# Antibody mutations at the interface with a DUF982 protein

The target is a DUF982 domain-containing protein from the Rhizobium/Agrobacterium group.

Target sequence: MHPNEIPKPTEIEWQPVMVTFPDGRVHKICGPLEAFEVLSCEPEDKLYLNAKLCCRLAMERKMSADKARLAFIAATLERMLKVV

Starting Fv (heavy chain HC and light chain LC, each numbered sequentially): VH: QVQLQQSDAELVKPGASVKISCKASGYTFTLNLMHWVKQKPEQGLEWIGYIDPQNGDTKYNEKFKGKATLTADKSSSTAYMQLNSLTSEDSAVYFCKMESPHYWGQGTTLTVSS VL: DIVMTQSQKFMSTSLGNRVSVTCKASQNVYRLLAWFQQKPGQSPKTLIYSASNRASGVPDRFTGSGSGTDFTLTINNVQSEDLAEYFCQQSLSSALTFGGGTKLEIK

Co-folded model of the target and the binder:
């Protein structure tokens, strides 16, 4: 690791998660930045607060990408069940 | 319904300290970063910092290190900002703000006058 | 720091006209851009989040567009109650930054 290298939020990735949007479109989400964007587009969100926080913390390197990915999956599964 | 209720306006003397509160309701307080923002007409909006209420972690704008101290009380769902060694440059409106979704407190006016 | 620039500090228009407020980011902020309206003596109110999504209760004459570095808030059919200052905010970085604001006057 170079001492002058500053990590960027876009450089943090995880094993992809496939997300089905309410309109039926499927998107491949490859990291906490994309996840944060997707969750931030939702108009109402007690269900997504934890996932958004975890994704933010992962982008800040204050939480592992794996833990944030699990929080994101949990949020998307609950949403999908409510829609289905 | 999300609400961020801030403490009343303050009139204080130079050199004093003040503690501004922001009581959150309508969401789970520990699941969102709480930001603080300063507004002066000539300088616009300046980010002061955030606190993670879950664990007390903070991040500060370098300009406000040593000036502002952010804390949170989970049991009362209240975030606090203490401003130290006040000068006339600290006279402003201060807002608390959720990171996402975007909700703003009503603002707290601080006037530092001798 | 991500610098947000609103090149117009003041804009003047007539009722019923269309106006566009611009915001430029110093780097790609993706769609993590919000627009706020602030009237004198009030706290900011959210108009647009995620670049183009209208917040609840915001009239459909307000539209947001753009992604990356160039963003626009468009106000169609300007009404007298639109007299306000408008500013953008990026959320890519947790160190939030704001545009300098654009004051809209209605003649």
């Amino acid at each position: 690791m170079h001492p002058n290298e500053i990590p960027k939020p876009t450089e943090i990735e995880w094993q992809p998660v496939m997300v089905t949007f309410p309109d039926g479109r499927v998107h491949k989400i490859c990291g906490p930045l994309e996840a944060f964007e997707v969750l931030s587009c939702e108009p109402e969100d007690k269900l997504y607060l934890n996932a958004k926080l975890c994704c933010r913390l992962a982008m800040e390197r204050k939480m592992s990408a794996d833990k944030a990915r699990l929080a994101f999956i949990a949020a998307t599964l609950e949403r999908m069940l409510k829609v289905v | 319904q999300v609400q961020l209720q801030q403490s009343d306006a303050e009139l204080v003397k130079p050199g004093a300290s003040v503690k501004i509160s922001c009581k959150a309701s309508g969401y789970t307080f520990t699941l969102n970063l709480m930001h603080w923002v300063k507004q002066k007409p000539e300088q616009g909006l300046e980010w002061i910092g955030y606190i993670d209420p879950q664990n007390g972690d903070t991040k500060y704008n370098e300009k406000f290190k040593g000036k502002a101290t952010l804390t949170a009380d989970k049991s009362s769902s209240t975030a606090y900002m203490q401003l130290n060694s006040l000068t006339s440059e600290d006279s402003a409106v201060y807002f608390c703000k959720m990171e996402s979704p975007h909700y703003w407190g009503q603002g707290t006016t601080l006037t530092v006058s001798s | 720091d991500i610098v947000m620039t609103q090149s117009q500090k003041f804009m003047s228009t007539s009722l019923g006209n269309r106006v566009s407020v611009t915001c430029k980011a110093s780097q790609n902020v993706y769609r993590l851009l919000a627009w706020f309206q602030q009237k004198p003596g009030q706290s900011p109110k959210t108009l647009i989040y995620s670049a183009s999504n209208r917040a609840s209760g915001v009239p459909d004459r307000f539209t947001g567009s753009g992604s990356g570095t160039d963003f626009t808030l468009t106000i169609n059919n300007v009404q007298s109650e639109d007299l306000a200052e408008y500013f953008c905010q990026q959320s890519l970085s947790s160190a939030l930054t704001f545009g300098g604001g654009t004051k809209l006057e209605i003649k």

All structures and binding effects described here are computed, and none has been measured.

## 1. LC L32E

The CDR-L1 mutation LC L32E is predicted to impair binding severely. The original leucine rests against target F36 and E37, whereas the variant yields no reliable model of the complex. Glutamate probably suits neither neighbour, offering less nonpolar surface to the ring and a like charge to the acid.

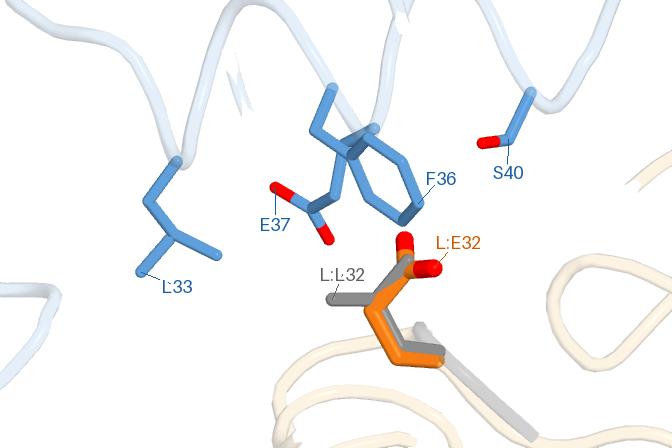
LC L32E is overlaid on the earlier pose near target F36 and E37, with the old side chain gray, the new one orange and the target's residues blue. The close-ups each come from a single predicted structure, whose polar contacts are dashed; the text follows the consensus of the predictions, so the two can differ.

## 2. LC S91G

In CDR-L3, LC S91G is predicted to be strongly deleterious. The serine forms a backbone hydrogen bond to target R56, and the variant cannot be placed with confidence. Glycine could make the same bond, so the contacts do not explain the loss. The starting design remains the incumbent.

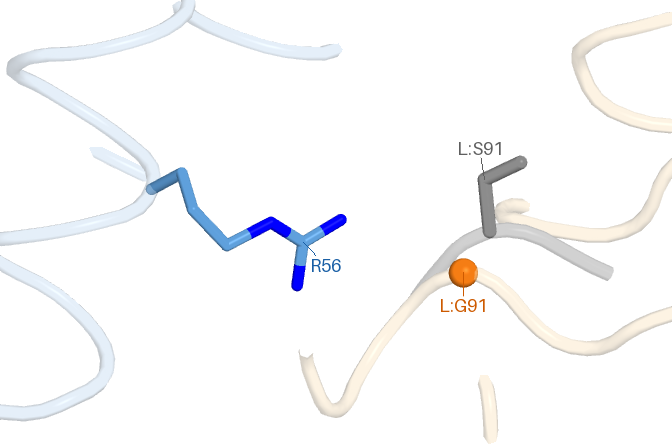
LC S91G is shown beside target R56.

## 3. HC D52M and LC Y49K

Together, HC D52M and LC Y49K are predicted to improve binding. In CDR-H2, the aspartate only grazes target L57, while methionine lies against both L53 and L57, a plausible fit for these helical leucines. In the LC framework, lysine gives up the tyrosine's packing on target S40 and C41 and makes only marginal contact with S40 and E42. Neither mutation is tested alone, and both pass into the new incumbent.

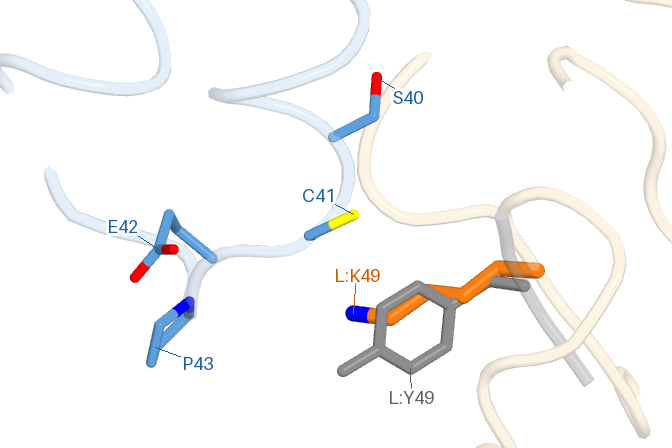
LC Y49K is shown with target S40, C41, E42 and P43.

## 4. HC L31A, HC N32Y and LC R31L

A large loss of binding is predicted for HC L31A, HC N32Y and LC R31L, and no dependable pose emerges. In the incumbent, HC L31 covers target K46 and L49, HC N32 skims target L49 and L53, and LC R31 has a backbone hydrogen bond to target E37. Lost packing, crowding by tyrosine or removal of a positive charge near an acid could each contribute.

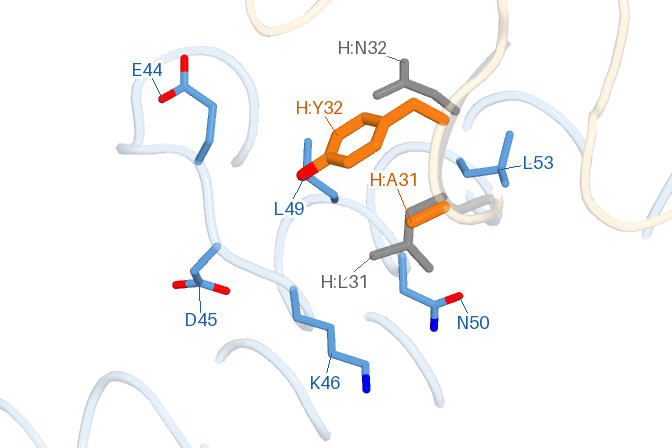
HC L31A and HC N32Y are overlaid on the earlier pose near target K46, L49 and L53.

## 5. LC Y30R

LC Y30R, in CDR-L1, is predicted to be beneficial. Tyrosine packs against target T10 and L33. Arginine leaves T10 but keeps L33 and forms a salt bridge with target E37, suggesting that this site rewards a long side chain with a positive tip. Elsewhere, LC K49 now pairs with target E44. This variant becomes the incumbent.

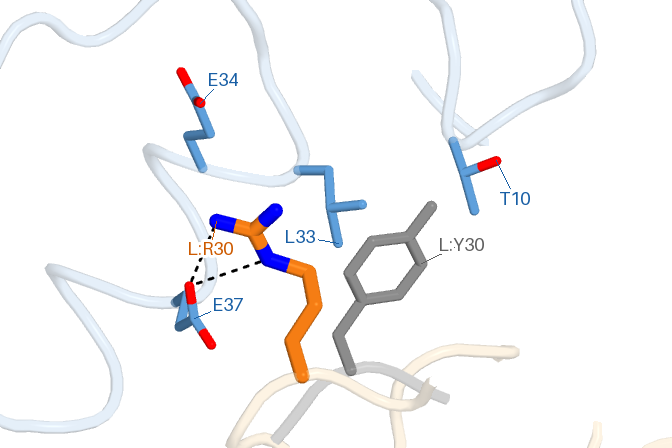
LC Y30R is shown among target T10, L33, E34 and E37.

## 6. HC Y27W, LC L92V and LC S94I

Combining HC Y27W, LC L92V and LC S94I is predicted to improve binding. In CDR-H1, tyrosine contacts target K46, while the broader tryptophan spans D45, K46 and L49. In CDR-L3, valine loses the leucine's contact with target T10 but retains L33 and the backbone hydrogen bond to R56. Isoleucine stays against target R56 and replaces the serine's hydrogen bond to E60 with packing. The tryptophan's wider coverage may help, although its contribution is not isolated. All three mutations are carried forward.

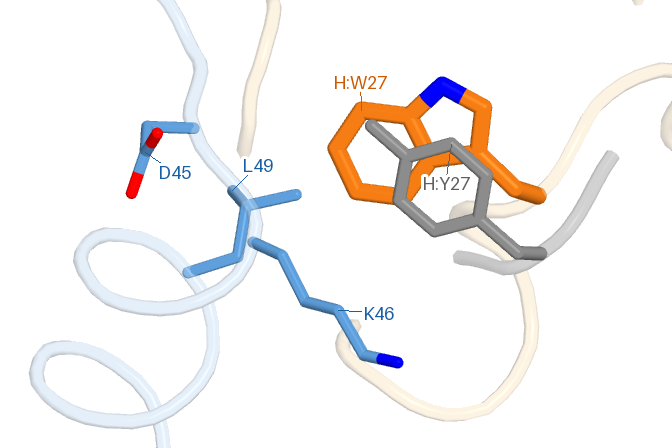
HC Y27W is shown against target D45, K46 and L49.

## 7. HC M52D and LC V92L

The paired reversions HC M52D and LC V92L are predicted to be deleterious. Aspartate surrenders the methionine's packing on target L53 and L57, leaving only a glancing contact with L57. Leucine regains target T10, but the backbone hydrogen bond between LC R31 and target E37 disappears. Uncovering the target's leucines is a plausible cost, though the two reversions cannot be separated.

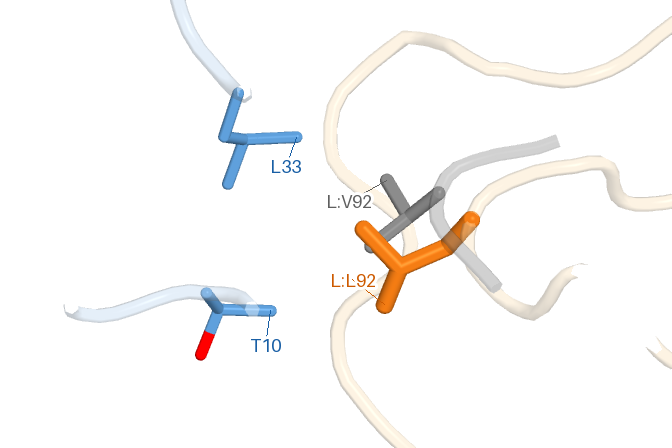
LC V92L is shown beside target T10 and L33.

## 8. LC I94S

On its own, LC I94S is predicted to be neutral. Serine keeps the contact with target R56 and hydrogen bonds to E60 instead of packing against it, while HC D57 loses its salt bridge to target K62. Either residue apparently serves, so the gain in variant 6 more likely comes from HC Y27W, LC L92V or both. The incumbent keeps isoleucine.

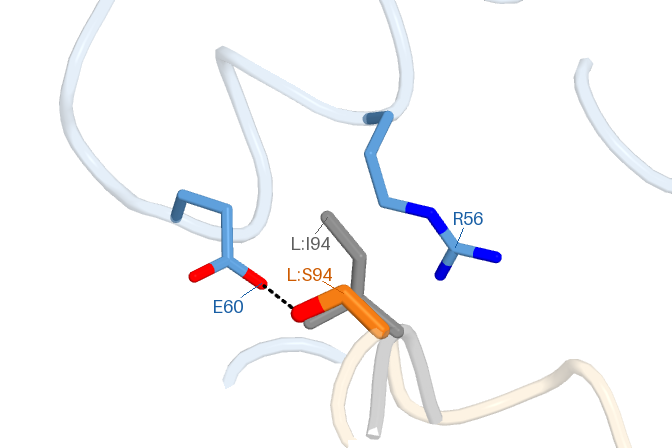
LC I94S is shown with target R56 and E60.

## 9. HC E99R

Reversing a CDR-H3 charge with HC E99R is predicted to impair binding greatly. The glutamate forms a salt bridge with target R56, and without it no credible complex is modelled. Arginine would both remove that pairing and bring a bulkier, positively charged side chain up to R56.

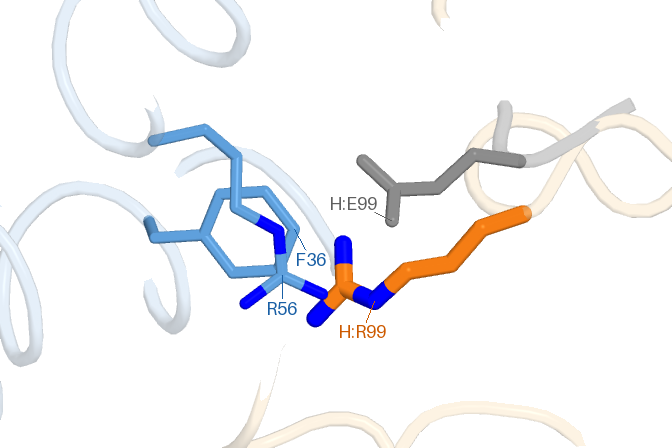
HC E99R is overlaid on the earlier pose near target F36 and R56.

## 10. HC N32L, HC P101N and LC V92I

Binding is predicted to weaken with HC N32L, HC P101N and LC V92I. HC L32 remains peripheral, just brushing target L53. HC N101 adds hydrogen bonds to target E44, against which the proline only packs, and LC I92 adds contact with target T10. HC T28 loses target L49, but the contacts otherwise give little reason for the decline. Replacing proline may loosen CDR-H3.

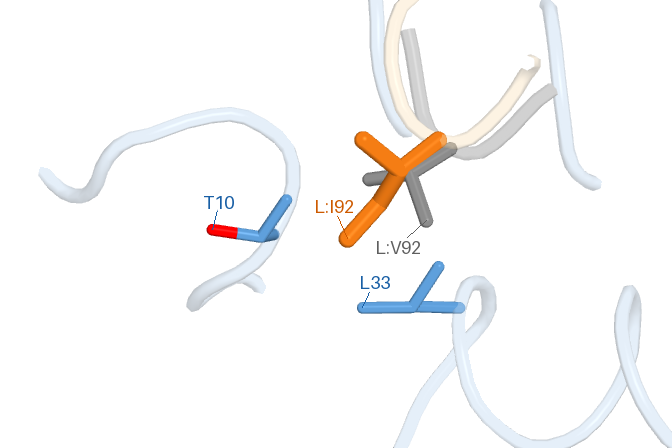
LC V92I is shown next to target T10 and L33.

## 11. HC Y50W, HC E99D and LC I94D

The variant carrying HC Y50W, HC E99D and LC I94D is predicted to be highly deleterious, and its pose is uncertain. Tryptophan enlarges a CDR-H2 residue that scarcely reaches target K62. HC D99 keeps the negative charge but may be too short to bridge to target R56, while LC D94 would put an acid beside target E60. Any of these could be responsible.

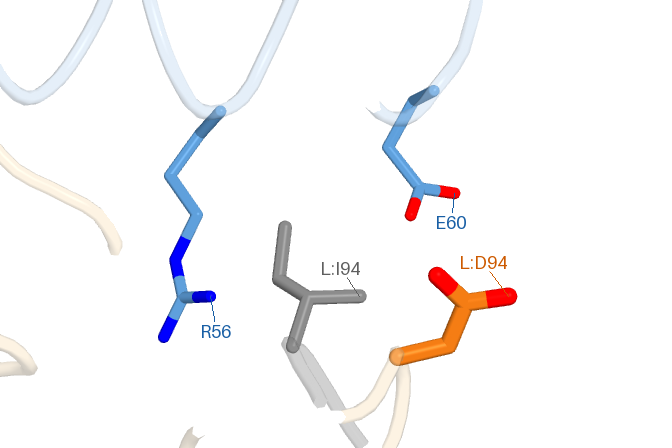
LC I94D is overlaid on the earlier pose near target R56 and E60.

## 12. HC S100F, LC R30K and LC I94L

HC S100F, LC R30K and LC I94L are jointly predicted to impair binding. Phenylalanine trades the serine's hydrogen bond to target K52 for packing across F36, L49, K52, L53 and R56. Lysine contacts target T10 and L33 but lacks the arginine's salt bridge to E37. Leucine keeps the isoleucine's contacts and adds a backbone hydrogen bond to target E60. HC M52 also loses target L53. The new packing seems not to repay what is lost.

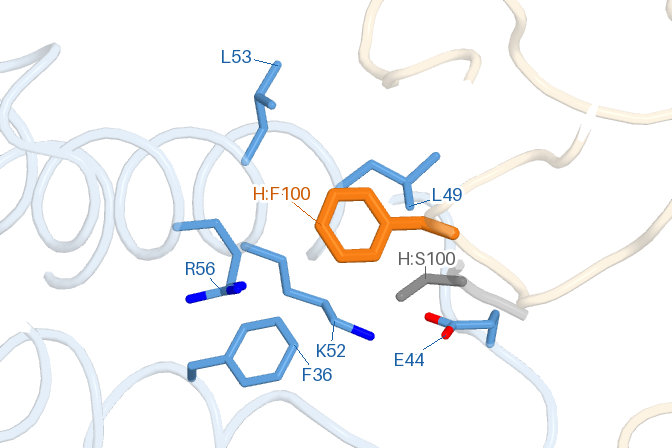
HC S100F is shown among target F36, L49, K52, L53 and R56.

## 13. HC T28R, LC R30M and LC L32I

A steep decline in binding is predicted for HC T28R, LC R30M and LC L32I. HC R28 contacts target L49 as the threonine does, and LC I32 adds target L33 to F36 and E37. LC M30 lies along target L33, E34 and E37 but cannot form a salt bridge. That missing charge is a likely contributor, though the other mutations may share the cost.

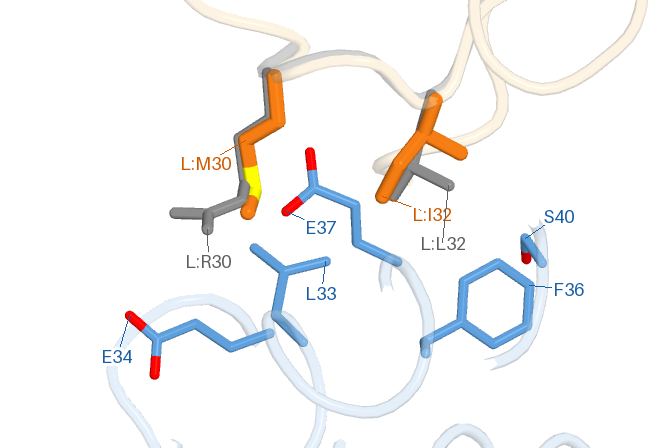
LC R30M and LC L32I are shown with target L33, E34, F36 and E37.

## 14. HC L31I, HC L33Y and LC R30I

HC L31I, HC L33Y and LC R30I are together predicted to impair binding markedly. HC I31 keeps target L49 but loses K46, while HC Y33 extends from target L53 to R56. LC I30 retains packing on target L33 and E37 without the salt bridge. HC T28 also loses target L49, and HC M52 loses target L57. Disturbed HC packing may therefore compound the loss of charge pairing.

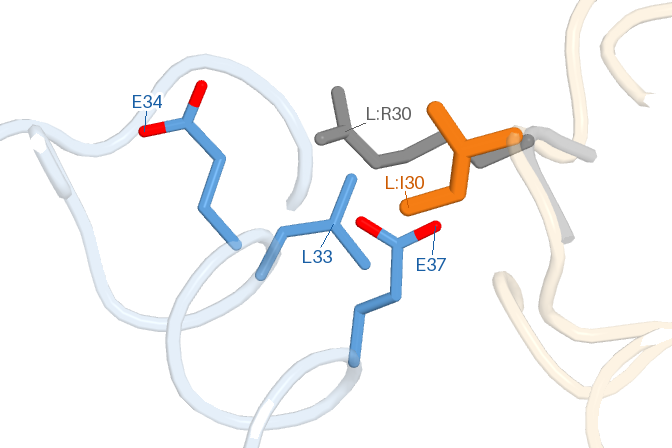
LC R30I is shown near target L33, E34 and E37.

## 15. LC S91G and LC I94S

The pair LC S91G and LC I94S is predicted to be neutral. Glycine preserves the backbone hydrogen bond to target R56, and serine again exchanges packing on target E60 for a hydrogen bond. The glycine that appears so costly in variant 2 is thus tolerated in this later background, for reasons the contacts do not reveal. The incumbent is unchanged.

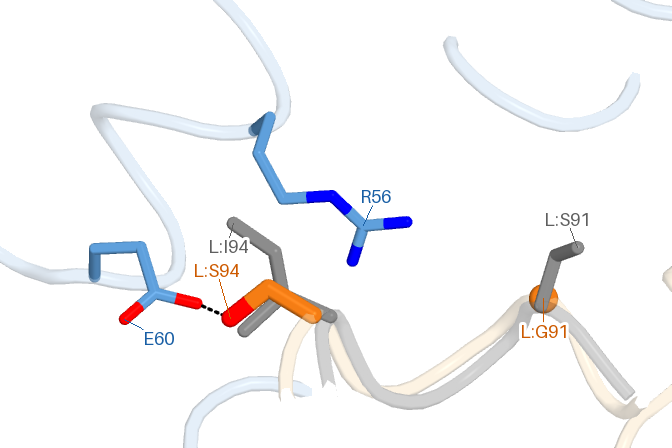
LC I94S and LC S91G are shown beside target R56 and E60.

## The best design and what the target favors

Variant 6 is the best design overall, with a confidently modelled interface and much better predicted binding than the start. It carries HC Y27W, HC D52M, LC Y30R, LC Y49K, LC L92V and LC S94I.

Final sequence: VH: QVQLQQSDAELVKPGASVKISCKASGWTFTLNLMHWVKQKPEQGLEWIGYIMPQNGDTKYNEKFKGKATLTADKSSSTAYMQLNSLTSEDSAVYFCKMESPHYWGQGTTLTVSS VL: DIVMTQSQKFMSTSLGNRVSVTCKASQNVRRLLAWFQQKPGQSPKTLIKSASNRASGVPDRFTGSGSGTDFTLTINNVQSEDLAEYFCQQSVSIALTFGGGTKLEIK

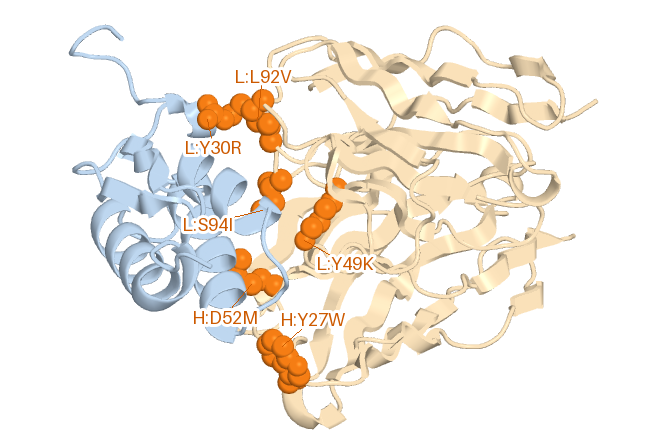
The final complex has the target in pale blue, the binder in pale orange and the side chains that differ from the start as orange spheres.

The predictions favor complementary charges around nonpolar packing. Single mutations give the clearest support, pointing to LC R30 for target E37, HC E99 for target R56, and LC L32 against target F36. Combined mutations suggest a broad aromatic at HC 27 over target K46 and L49, methionine at HC 52 over target L53 and L57, lysine at LC 49 near target E44, and a compact valine at LC 92 against target L33.

CDR-L3 also holds target R56 through backbone hydrogen bonds. LC 94 accepts serine or isoleucine, while glycine at LC 91 depends on its background. The predictions argue against an acid at LC 32, a positive charge at HC 99 and, less directly, giving up the salt bridge to target E37 for extra packing.